# Substitutions in an antibody Fv against a VapC ribonuclease

The starting design was an antibody Fv, modelled with its VH and VL loops resting against helices and connecting loops of the target, a VapC toxin family PIN domain ribonuclease from a Bryobacterales bacterium.

Target sequence: MVAVDTNVLVRFLVDDDPDQSRAARALFASEAVWIPKTVILETNWVLCSLFGLTDVEVARALSRLLSVENVQIEDSTAVGDALALVERGMELADALHLLSRPRDARFVSFDKQLVRRARRAGADRVEELR

Starting design: VH: QVQLQESGPGLVAPSQSLSITCTVSGFSSTISGANWVRQPPGKGLEWLGMINRDGTANYNSALKSRLSISKDNSKSQVFLKMNSLHTDDTARYYCARWGSIDKFYWGQGTTLTVSS VL: DIVLTQSPASLSASVGETVTITCRASGNLDGFIAWYQQKQGKSPQLLVYYNNRLADGVPSRFSGSGSGTQYSLKINSLQPDDFGSYYCQHLDKKHRTFGGGTKLEIK

This is the structural model for those sequences.
Amino acid sequence: MVAVDTNVLVRFLVDDDPDQSRAARALFASEAVWIPKTVILETNWVLCSLFGLTDVEVARALSRLLSVENVQIEDSTAVGDALALVERGMELADALHLLSRPRDARFVSFDKQLVRRARRAGADRVEELR
Amino acid sequence: QVQLQESGPGLVAPSQSLSITCTVSGFSSTISGANWVRQPPGKGLEWLGMINRDGTANYNSALKSRLSISKDNSKSQVFLKMNSLHTDDTARYYCARWGSIDKFYWGQGTTLTVSS
Amino acid sequence: DIVLTQSPASLSASVGETVTITCRASGNLDGFIAWYQQKQGKSPQLLVYYNNRLADGVPSRFSGSGSGTQYSLKINSLQPDDFGSYYCQHLDKKHRTFGGGTKLEIK
């Protein structure tokens, strides 16, 4: 089993550097791969901010990793649920914070837009702190 | 081999429009994350804008009303258009993009002179 | 748009010295900053991305640091090939503003 960093995951998802993409694909083909939750978040930032992909395109690409048999993602249920919230209009960082909470916890934020977007996406117990 | 090459008119009169082309090779056929940056003689770098994968663009707010960035994936080309040129638009114009998280590729740039 | 103010605007130093260039932002960058080197007559080259990560092929005598609204590029043991201009850039999703630049001259 190998854990991968953001650059390895980016090369696996985006075929823009033939040599590094070939090495990343070979690793994913030959090993059981484990991906930290923080690498998922950083990969989202890289693909959206540096590579100019849309939030939804990236969320779909990352969601496919959850179905790959030899790939394990840290906290995969929360990650999968967070990616679904991105498709309903949330930022991935906010969705991950929200879905990483204990089952019955309230989520409290000063950010009115975060609270509004979370409620629209169907999340409950999300509250503005005044 | 990754390559970015700018081509443009070299000399343009004031009040006219600029059109510069960036030819991109060594990347996937769908162009994403290509940036335009200019540098007036003896001055610093100024980011102009970028083209996203879906064909939308983001622009420098101060220049937004005069700029248009577009692409043609089939030709591997990104286009910069700038209207209402003035002499202060004289600069070297670069296209540039990320190749990976730790690599950022620049073209050699093309010089635009705005003069009568 | 976030404004980036670099200081100093110019700097003279001797080979072997350590120099620090600063980039102050008008708002929080959350570490989303890059640093570039531009030698006379050449295209810029990436040195540092995401605050403190070295670009491919960049020697470890270069380092980035900072948080919030204040960031720095440090060059240890200055070499003759290091003179030129240095720029910081905000790595935002929509707006990628450059700082005004710092010209490094070798005495």
């Amino acid at each position: 089993m190998v854990a991968v960093d953001t650059n390895v995951l980016v090369r696996f998802l985006v075929d823009d550097d033939p040599d590094q993409s070939r090495a990343a694909r070979a690793l994913f083909a030959s090993e059981a791969v484990w991906i930290p939750k923080t690498v998922i978040l950083e990969t989202n930032w890289v693909l959206c901010s540096l590579f100019g992909l849309t939030d939804v395109e990236v969320a779909r690409a990352l969601s496919r990793l959850l179905s790959v048999e030899n790939v394990q993602i840290e906290d995969s249920t929360a990650v999968g649920d967070a990616l679904a919230l991105v498709e309903r209009g949330m930022e991935l960082a906010d969705a991950l914070h929200l879905l990483s909470r204990p089952r019955d916890a309230r989520f409290v934020s000063f950010d009115k837009q975060l609270v509004r977007r979370a409620r629209r996406a169907g999340a409950d117990r999300v509250e503005e702190l005044r | 081999q990754v390559q970015l090459q700018e081509s443009g008119p070299g000399l343009v009169a004031p009040s006219q429009s600029l059109s510069i082309t960036c030819t991109v090779s060594g990347f996937s056929s769908t162009i994403s994350g290509a940036n335009w940056v200019r540098q007036p003689p003896g001055k610093g770098l100024e980011w102009l804008g970028m083209i996203n994968r879906d064909g939308t663009a983001n622009y420098n707010s101060a220049l937004k009303s005069r700029l248009s960035i577009s692409k043609d994936n089939s030709k591997s080309q990104v286009f910069l258009k700038m209207n209402s040129l003035h002499t202060d638009d004289t600069a070297r114009y670069y296209c540039a993009r990320w190749g990976s998280i730790d690599k950022f590729y620049w073209g050699q740039g093309t010089t635009l002179t705005v003069s009568s | 748009d976030i404004v980036l103010t670099q200081s100093p605007a110019s700097l003279s130093a001797s080979v072997g010295e350590t120099v620090t260039i600063t980039c102050r932002a008008s708002g929080n960058l959350d570490g989303f900053i890059a640093w570039y080197q531009q030698k006379q007559g050449k295209s810029p080259q990436l040195l540092v991305y995401y605050n403190n990560r070295l670009a491919d092929g960049v020697p470890s005598r270069f380092s980035g640091s900072g948080s919030g609204t204040q960031y720095s590029l440090k060059i240890n043991s200055l070499q003759p090939d290091d003179f030129g201009s240095y720029y910081c850039q905000h790595l935002d999703k929509k707006h990628r503003t450059f700082g005004g630049g710092t010209k490094l001259e070798i005495k």

Every structure and effect on binding here was computed by prediction, and none was measured. Residues are numbered sequentially along each chain, not by an antibody scheme, and binder residues carry the label VH or VL.

At the outset, VH Trp98 lay against the target's Leu50 and Phe51, while VL Phe32 and VL Leu91 met its Trp45. VH Ser32, VH Arg53 and VL Arg96 hydrogen-bonded to the target backbone between Ser49 and Gly52, where a helix runs into a loop. Salt bridges joined VH Arg97 to the target's Asp16, VH Arg53 to Glu57, VL Arg53 to Glu42, and VL Lys93 to Asp55 and Glu91.

1. The VL Arg96→Lys variant, altered in CDR-L3, was predicted to be a far better binder than the starting design, and it became the running best. Arginine had donated a hydrogen bond to the backbone of target Ser49, and lysine did the same. Its smaller charged tip may have fitted the end of that helix more comfortably, but the contacts did not explain so large a gain.

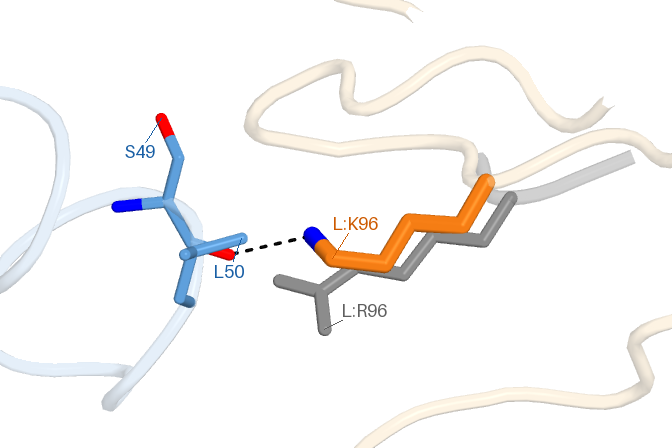
VL Arg96→Lys beside target Ser49 and Leu50, with the old side chain in gray, the new one in orange and the target's residues in blue. Each close-up shows one of several predicted models, with close polar atoms joined by dashes; only those that persist from model to model count as bonds in the text.

2. When VL Asp92→Gly was introduced in CDR-L3, the computed verdict for binding was essentially no change, so the running best stayed. Both aspartate and glycine only grazed target Ser49, although neighbouring VL Lys93 stopped leaning on that serine. The aspartate side chain apparently contributed little to the interface.

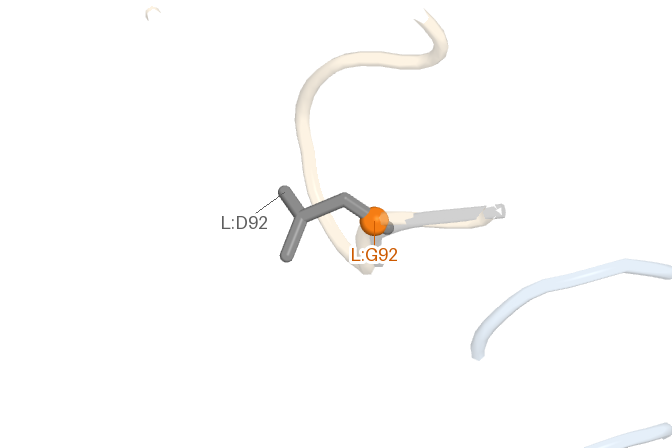
VL Asp92→Gly, with no target residue near enough to be drawn.

3. VH Arg53→Ser, in CDR-H2, was a predicted gain for binding and was carried forward. Serine preserved the main-chain hydrogen bond with target Gly52 and the contact with Leu53. It replaced the salt bridge to Glu57 with a hydrogen bond, and its hydroxyl also bonded to the Gly52 backbone. VH Asp54 settled against Thr54 and VH Trp98 against Phe51, while VH Asn52 eased away from Gly52. A short polar side chain probably suited this loop because it could reach backbone atoms close at hand.

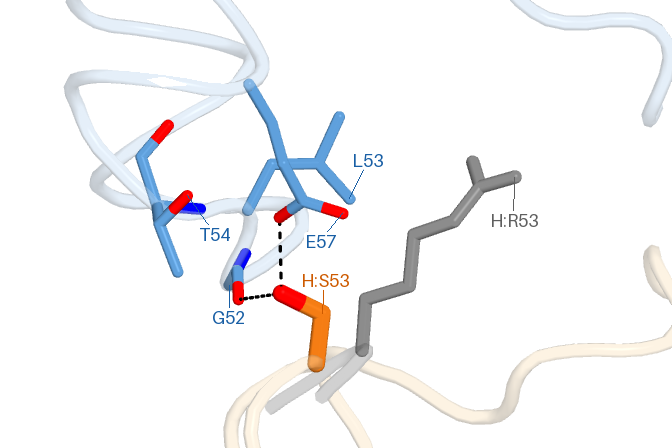
VH Arg53→Ser with target Gly52, Leu53, Thr54 and Glu57.

4. VL Phe32→Trp, in CDR-L1, was expected to make the binder neither tighter nor looser than the running best, and it was not kept. Either ring rested on target Trp45, but with tryptophan present, VL Tyr50 and VL Leu91 lost their hold on that residue. The larger ring seemed to take over surface that its neighbours had already covered.

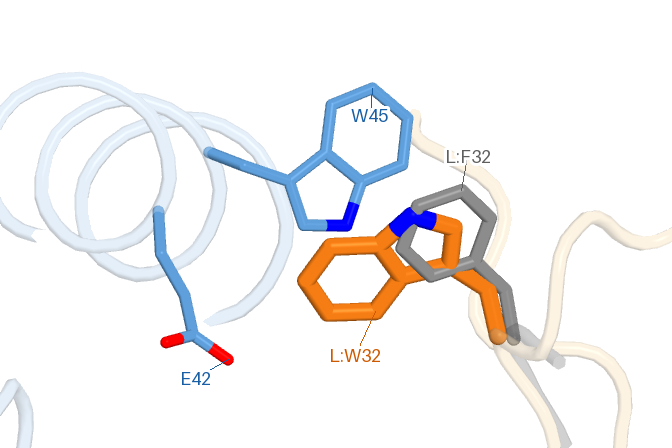
VL Phe32→Trp with target Glu42 and Trp45.

5. The variant combining VH Trp98→Leu and VH Ser100→Lys in CDR-H3 with VL Phe32→Met performed far worse than the running best in the prediction, and was dropped. Leucine still reached target Leu50 and Phe51, and methionine still met Trp45. Where serine had skimmed Arg11 and Phe51, lysine formed a salt bridge with Asp17. Losing broad aromatic faces may have outweighed that new charge pair, though no substitution could be blamed individually.

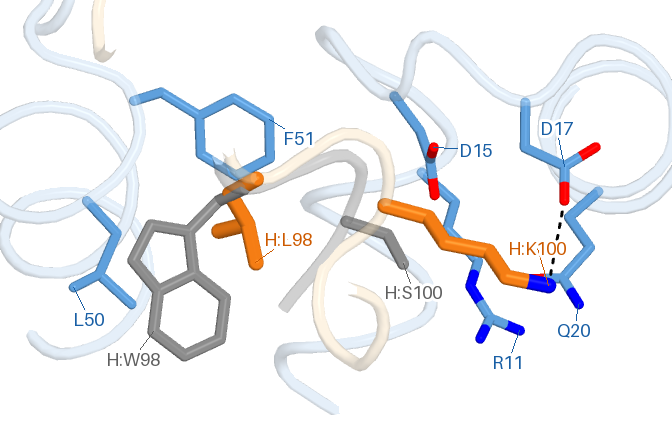
VH Trp98→Leu and VH Ser100→Lys among target residues including Arg11, Asp17, Leu50 and Phe51.

6. The variant carrying VH Asn52→Arg, VH Gly99→Ser and VL Tyr50→Gln was modelled as a better binder than the running best, and took its place. In CDR-H2, arginine lay against target Gly52, which asparagine had only brushed. In CDR-H3, glycine had been making faint contact with Asp16 and Phe51, whereas serine hydrogen-bonded to Arg11 through both backbone and side chain. In CDR-L2, glutamine kept tyrosine's contact with Trp45 but gave up Glu42. VH Ile101 exchanged packing against Asn7 for a backbone hydrogen bond and also reached Trp45, while VH Trp98 slipped off Phe51. Giving Arg11 a hydroxyl partner plausibly helped, but the gain belonged to the three substitutions together.

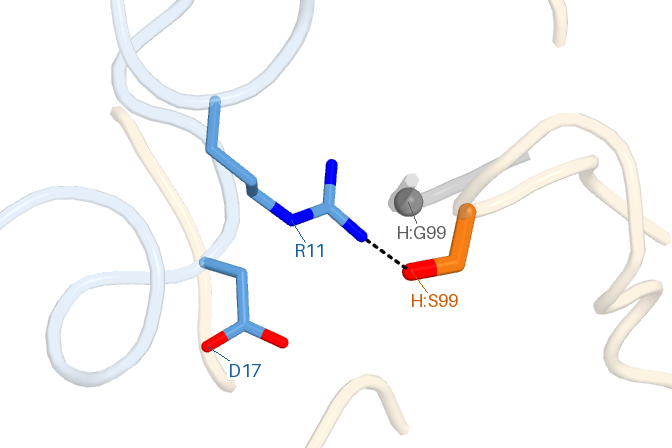
VH Gly99→Ser with target Arg11 and Asp17.

7. With VH Ser32→Ala and VH Gly33→Phe introduced in CDR-H1, alongside VH Arg52→Thr, the computed verdict was severe impairment, and the running best stood. Serine and glycine had both hydrogen-bonded to the backbone of target Phe51. Alanine found no lasting contact, phenylalanine leaned on Phe51 without the hydrogen bond, and threonine scarcely reached Gly52. Although VH Trp98 regained Phe51, nonpolar contact appeared to be a poor exchange for bonds to the target backbone.

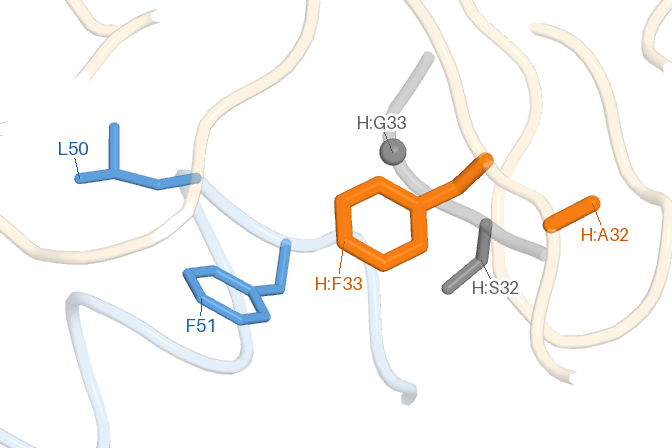
VH Gly33→Phe and VH Ser32→Ala near target Leu50 and Phe51, with the old binder laid onto the new pose.

8. VH Trp98→Ile was a large predicted loss for binding and was discarded. Tryptophan had rested on target Leu50, and isoleucine touched both Leu50 and Phe51. Along the same loop, however, VH Ser99 lost its side-chain bond to Arg11, and VH Ile101 lost its backbone bond to Asn7 and its contact with Glu42. New contacts, including a hydrogen bond from VL Gln50 to Glu42, did not compensate. This single substitution suggested that the large ring helped hold CDR-H3 in position, which would also fit the leucine result in variant 5.

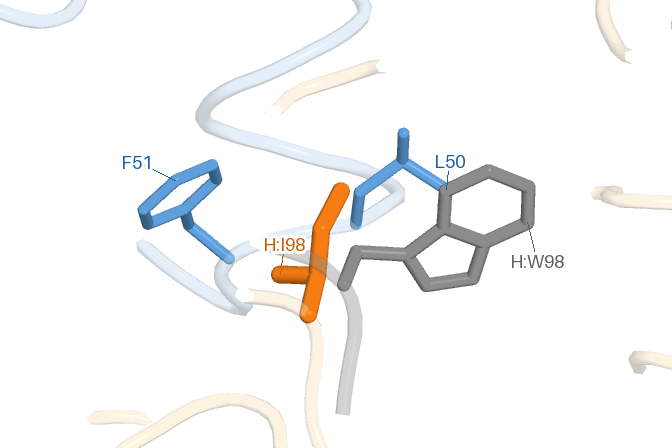
VH Trp98→Ile with target Leu50 and Phe51.

9. VH Ser28→Pro, VH Ser100→Tyr and VL Leu91→Ile together left predicted binding about as tight as in the running best, and were not adopted. In CDR-H1, proline stayed at the fringe near target Asp16, much as serine had, and in CDR-L3, isoleucine retained Trp45. Tyrosine spread across Thr6, Asn7, Val10 and Val46, far beyond serine's light contacts. Its neighbour VH Ile101 gained Leu50 but surrendered Glu42, Val46 and the bond to Asn7, so gains and losses may have cancelled.

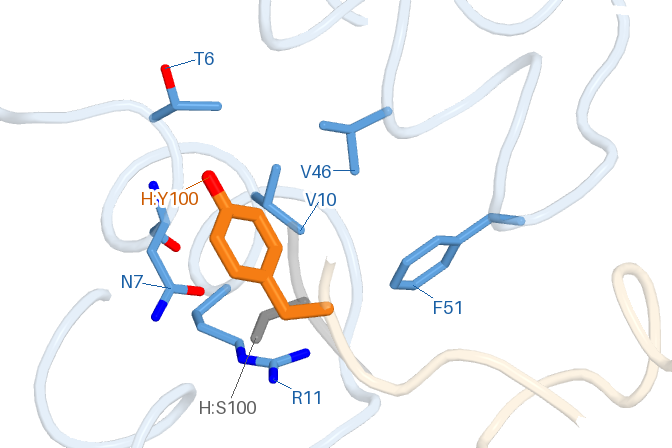
VH Ser100→Tyr among target residues including Thr6, Asn7, Val10 and Val46.

10. The variant with VH Ser32→Ala, VL Phe32→Leu and VL Leu91→His was predicted to perform far worse than the running best, and was set aside. Alanine again could not hydrogen-bond to the backbone of target Phe51. Both new VL residues still met Trp45, and histidine added Leu50, but VH Ile101 came away from Trp45. Sharing VH Ser32→Ala with variant 7 made the missing hydroxyl a suspect, although that substitution was never tested alone.

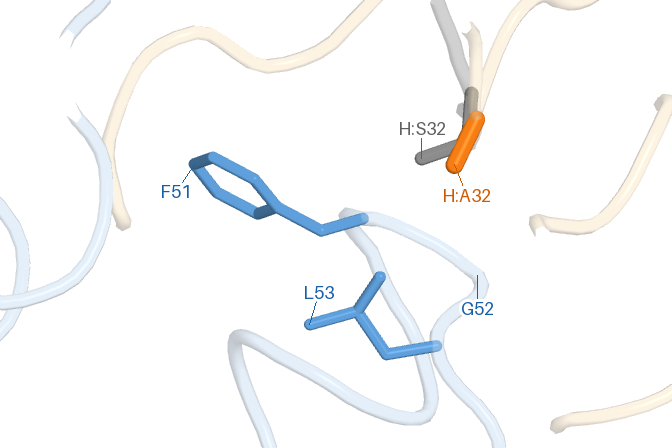
VH Ser32→Ala with target Phe51, Gly52 and Leu53.

11. The variant bearing VH Ser99→Asp, VH Ser100→Gly and VL Leu91→Pro was computed to be a far worse binder than the running best, which was retained. It could not be placed reliably on the target, so its contacts were unknown. The replaced residues had, respectively, bonded to target Arg11, sat loosely near Asn7, Arg11 and Phe51, and pressed against Trp45. Flexible glycine and rigid proline might have reshaped CDR-H3 and CDR-L3, but that remained conjecture.

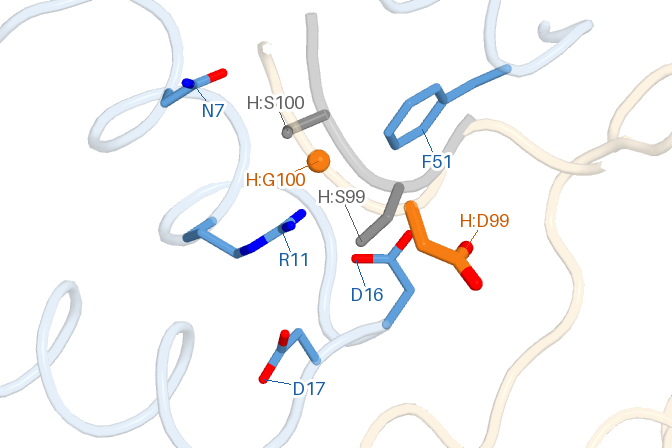
VH Ser100→Gly and VH Ser99→Asp near target Asn7, Arg11, Asp16, Asp17 and Phe51, with the variant laid onto the earlier design's pose.

12. When VH Ser28→Glu, VH Ser53→Gly and VL Leu91→Tyr were introduced, the predicted verdict was strong impairment, and none was kept. Glutamate brought a negative charge up against target Asp15, which serine had hardly touched. Glycine preserved the main-chain bond with Gly52 but lost serine's side-chain bonds to Gly52 and Glu57, along with the Leu53 contact. Tyrosine kept Trp45 and added Leu50, while VH Ile101 lost Trp45 and VH Arg52 gained a bond to the Leu53 backbone. Charge repulsion and the lost hydroxyl were both plausible causes, but could not be separated.

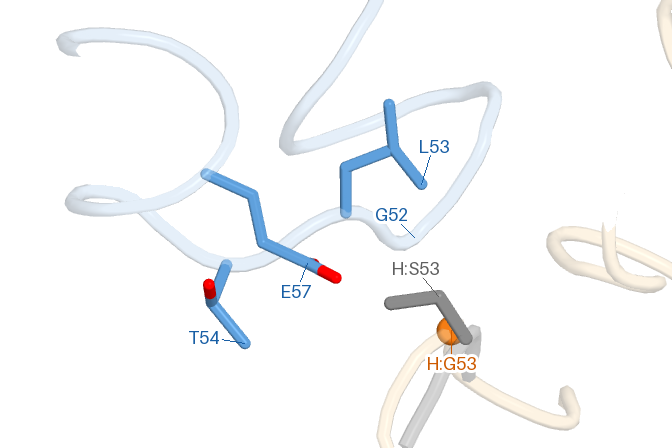
VH Ser53→Gly with target Gly52, Leu53, Thr54 and Glu57.

13. VH Arg97→Trp, in CDR-H3, was a modelled loss for binding, so arginine stayed. The salt bridge to target Asp16 disappeared, and tryptophan found no stable partner. The side-chain bond from VH Ser99 to Arg11 and the backbone bond from VH Ile101 to Asn7 went too, although VH Ser32 gained a bond to the Gly52 backbone and VH Trp98 reached Phe51. This acidic target loop appeared to favor a positive charge over aromatic bulk.

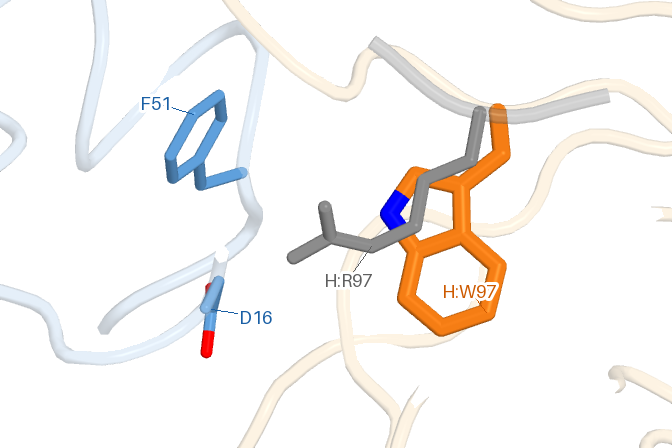
VH Arg97→Trp with target Asp16 and Phe51.

14. VL Leu91→Ile, now on its own, was expected to make the binder neither appreciably tighter nor looser, and the running best remained. Leucine had sat firmly against target Trp45, whereas isoleucine only skimmed Trp45 and Leu50. VH Ile101 gained Leu50 at the expense of Glu42, Trp45 and its bond to Asn7, while VH Ser28 met Asp15 and VL Gln50 bonded to Glu42. As in variant 9, the interface seemed able to absorb a similarly sized aliphatic residue here.

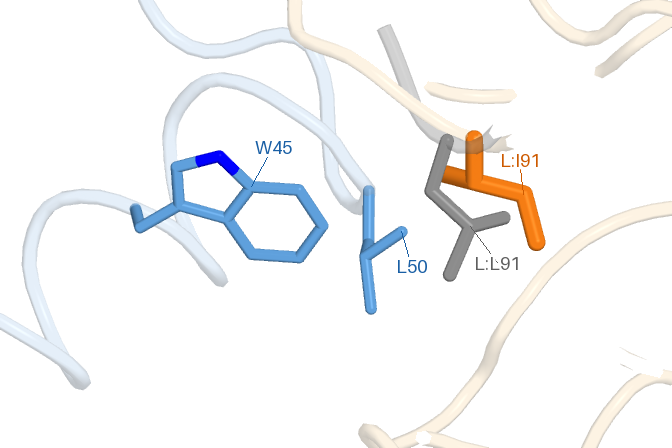
VL Leu91→Ile with target Trp45 and Leu50.

15. Against the target, the VH Ser53→Leu variant performed far worse than the running best in the prediction, and was rejected. Leucine maintained the main-chain bond with target Gly52 and the contact with Leu53, but had no hydroxyl to offer the Gly52 backbone or Glu57. VH Asp54 also parted from Thr54. Taken with the arginine and glycine variants, this suggested that the site preferred a side chain both small and able to hydrogen-bond.

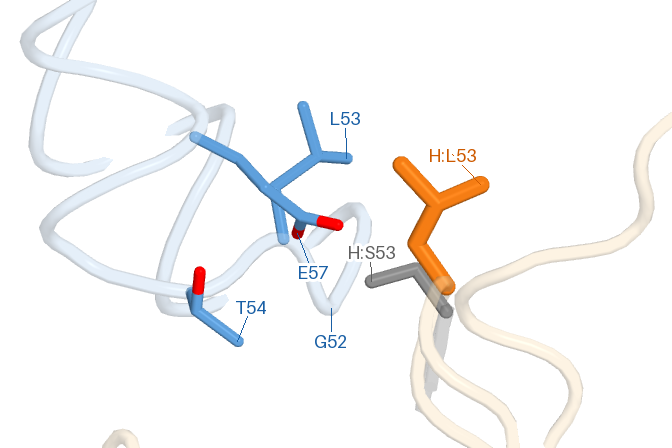
VH Ser53→Leu with target Gly52, Leu53, Thr54 and Glu57.

The best design overall was variant 6, which was predicted to bind far better than the start and had a confidently modelled interface. It carried VH Asn52→Arg, VH Arg53→Ser, VH Gly99→Ser, VL Tyr50→Gln and VL Arg96→Lys.

Final design: VH: QVQLQESGPGLVAPSQSLSITCTVSGFSSTISGANWVRQPPGKGLEWLGMIRSDGTANYNSALKSRLSISKDNSKSQVFLKMNSLHTDDTARYYCARWSSIDKFYWGQGTTLTVSS VL: DIVLTQSPASLSASVGETVTITCRASGNLDGFIAWYQQKQGKSPQLLVYQNNRLADGVPSRFSGSGSGTQYSLKINSLQPDDFGSYYCQHLDKKHKTFGGGTKLEIK

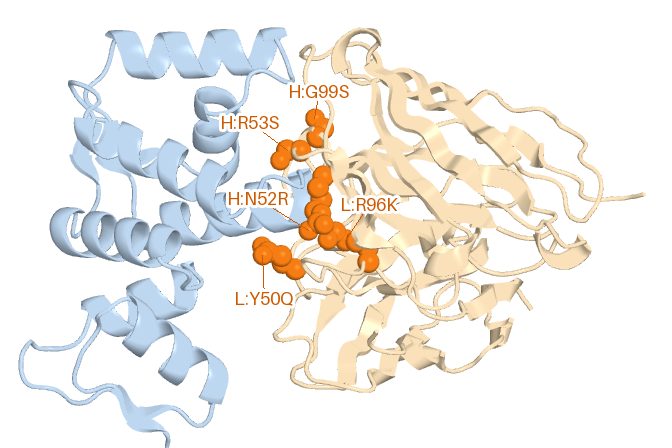
The whole final complex, with the target in pale blue, the binder in pale orange and the side chains that differ from the start as orange spheres.

The predictions favored a binder that hydrogen-bonded to the target backbone from Ser49 to Gly52. The clearest preferences were for VL Lys96 at Ser49 and for small, polar VH Ser53 at Gly52 and Glu57. VH Ser32 and VH Gly33 served Phe51, though the evidence for them came only from combined substitutions. In CDR-H3, the predictions favored aromatic VH Trp98 over Leu50 and positive VH Arg97 opposite Asp16. In the best design, VH Ser99 also bonded to Arg11, and VH Ile101 and VH Asp102 to Asn7. Target Trp45 was covered by VL Phe32, VL Gln50, VL Leu91 and VH Ile101, while VL Arg53 and VL Lys93 paired with surrounding acidic residues.

Extra bulk at VL position 32 or VH position 100 brought no evident benefit. The predictions argued against an aliphatic replacement for VH Trp98, a nonpolar one for VH Ser53, and loss of the charge on VH Arg97. More tentatively, they disfavored an acid beside target Asp15, glycine and proline substitutions together in CDR-H3 and CDR-L3, and trading hydrogen bonds to the target backbone for more nonpolar contact.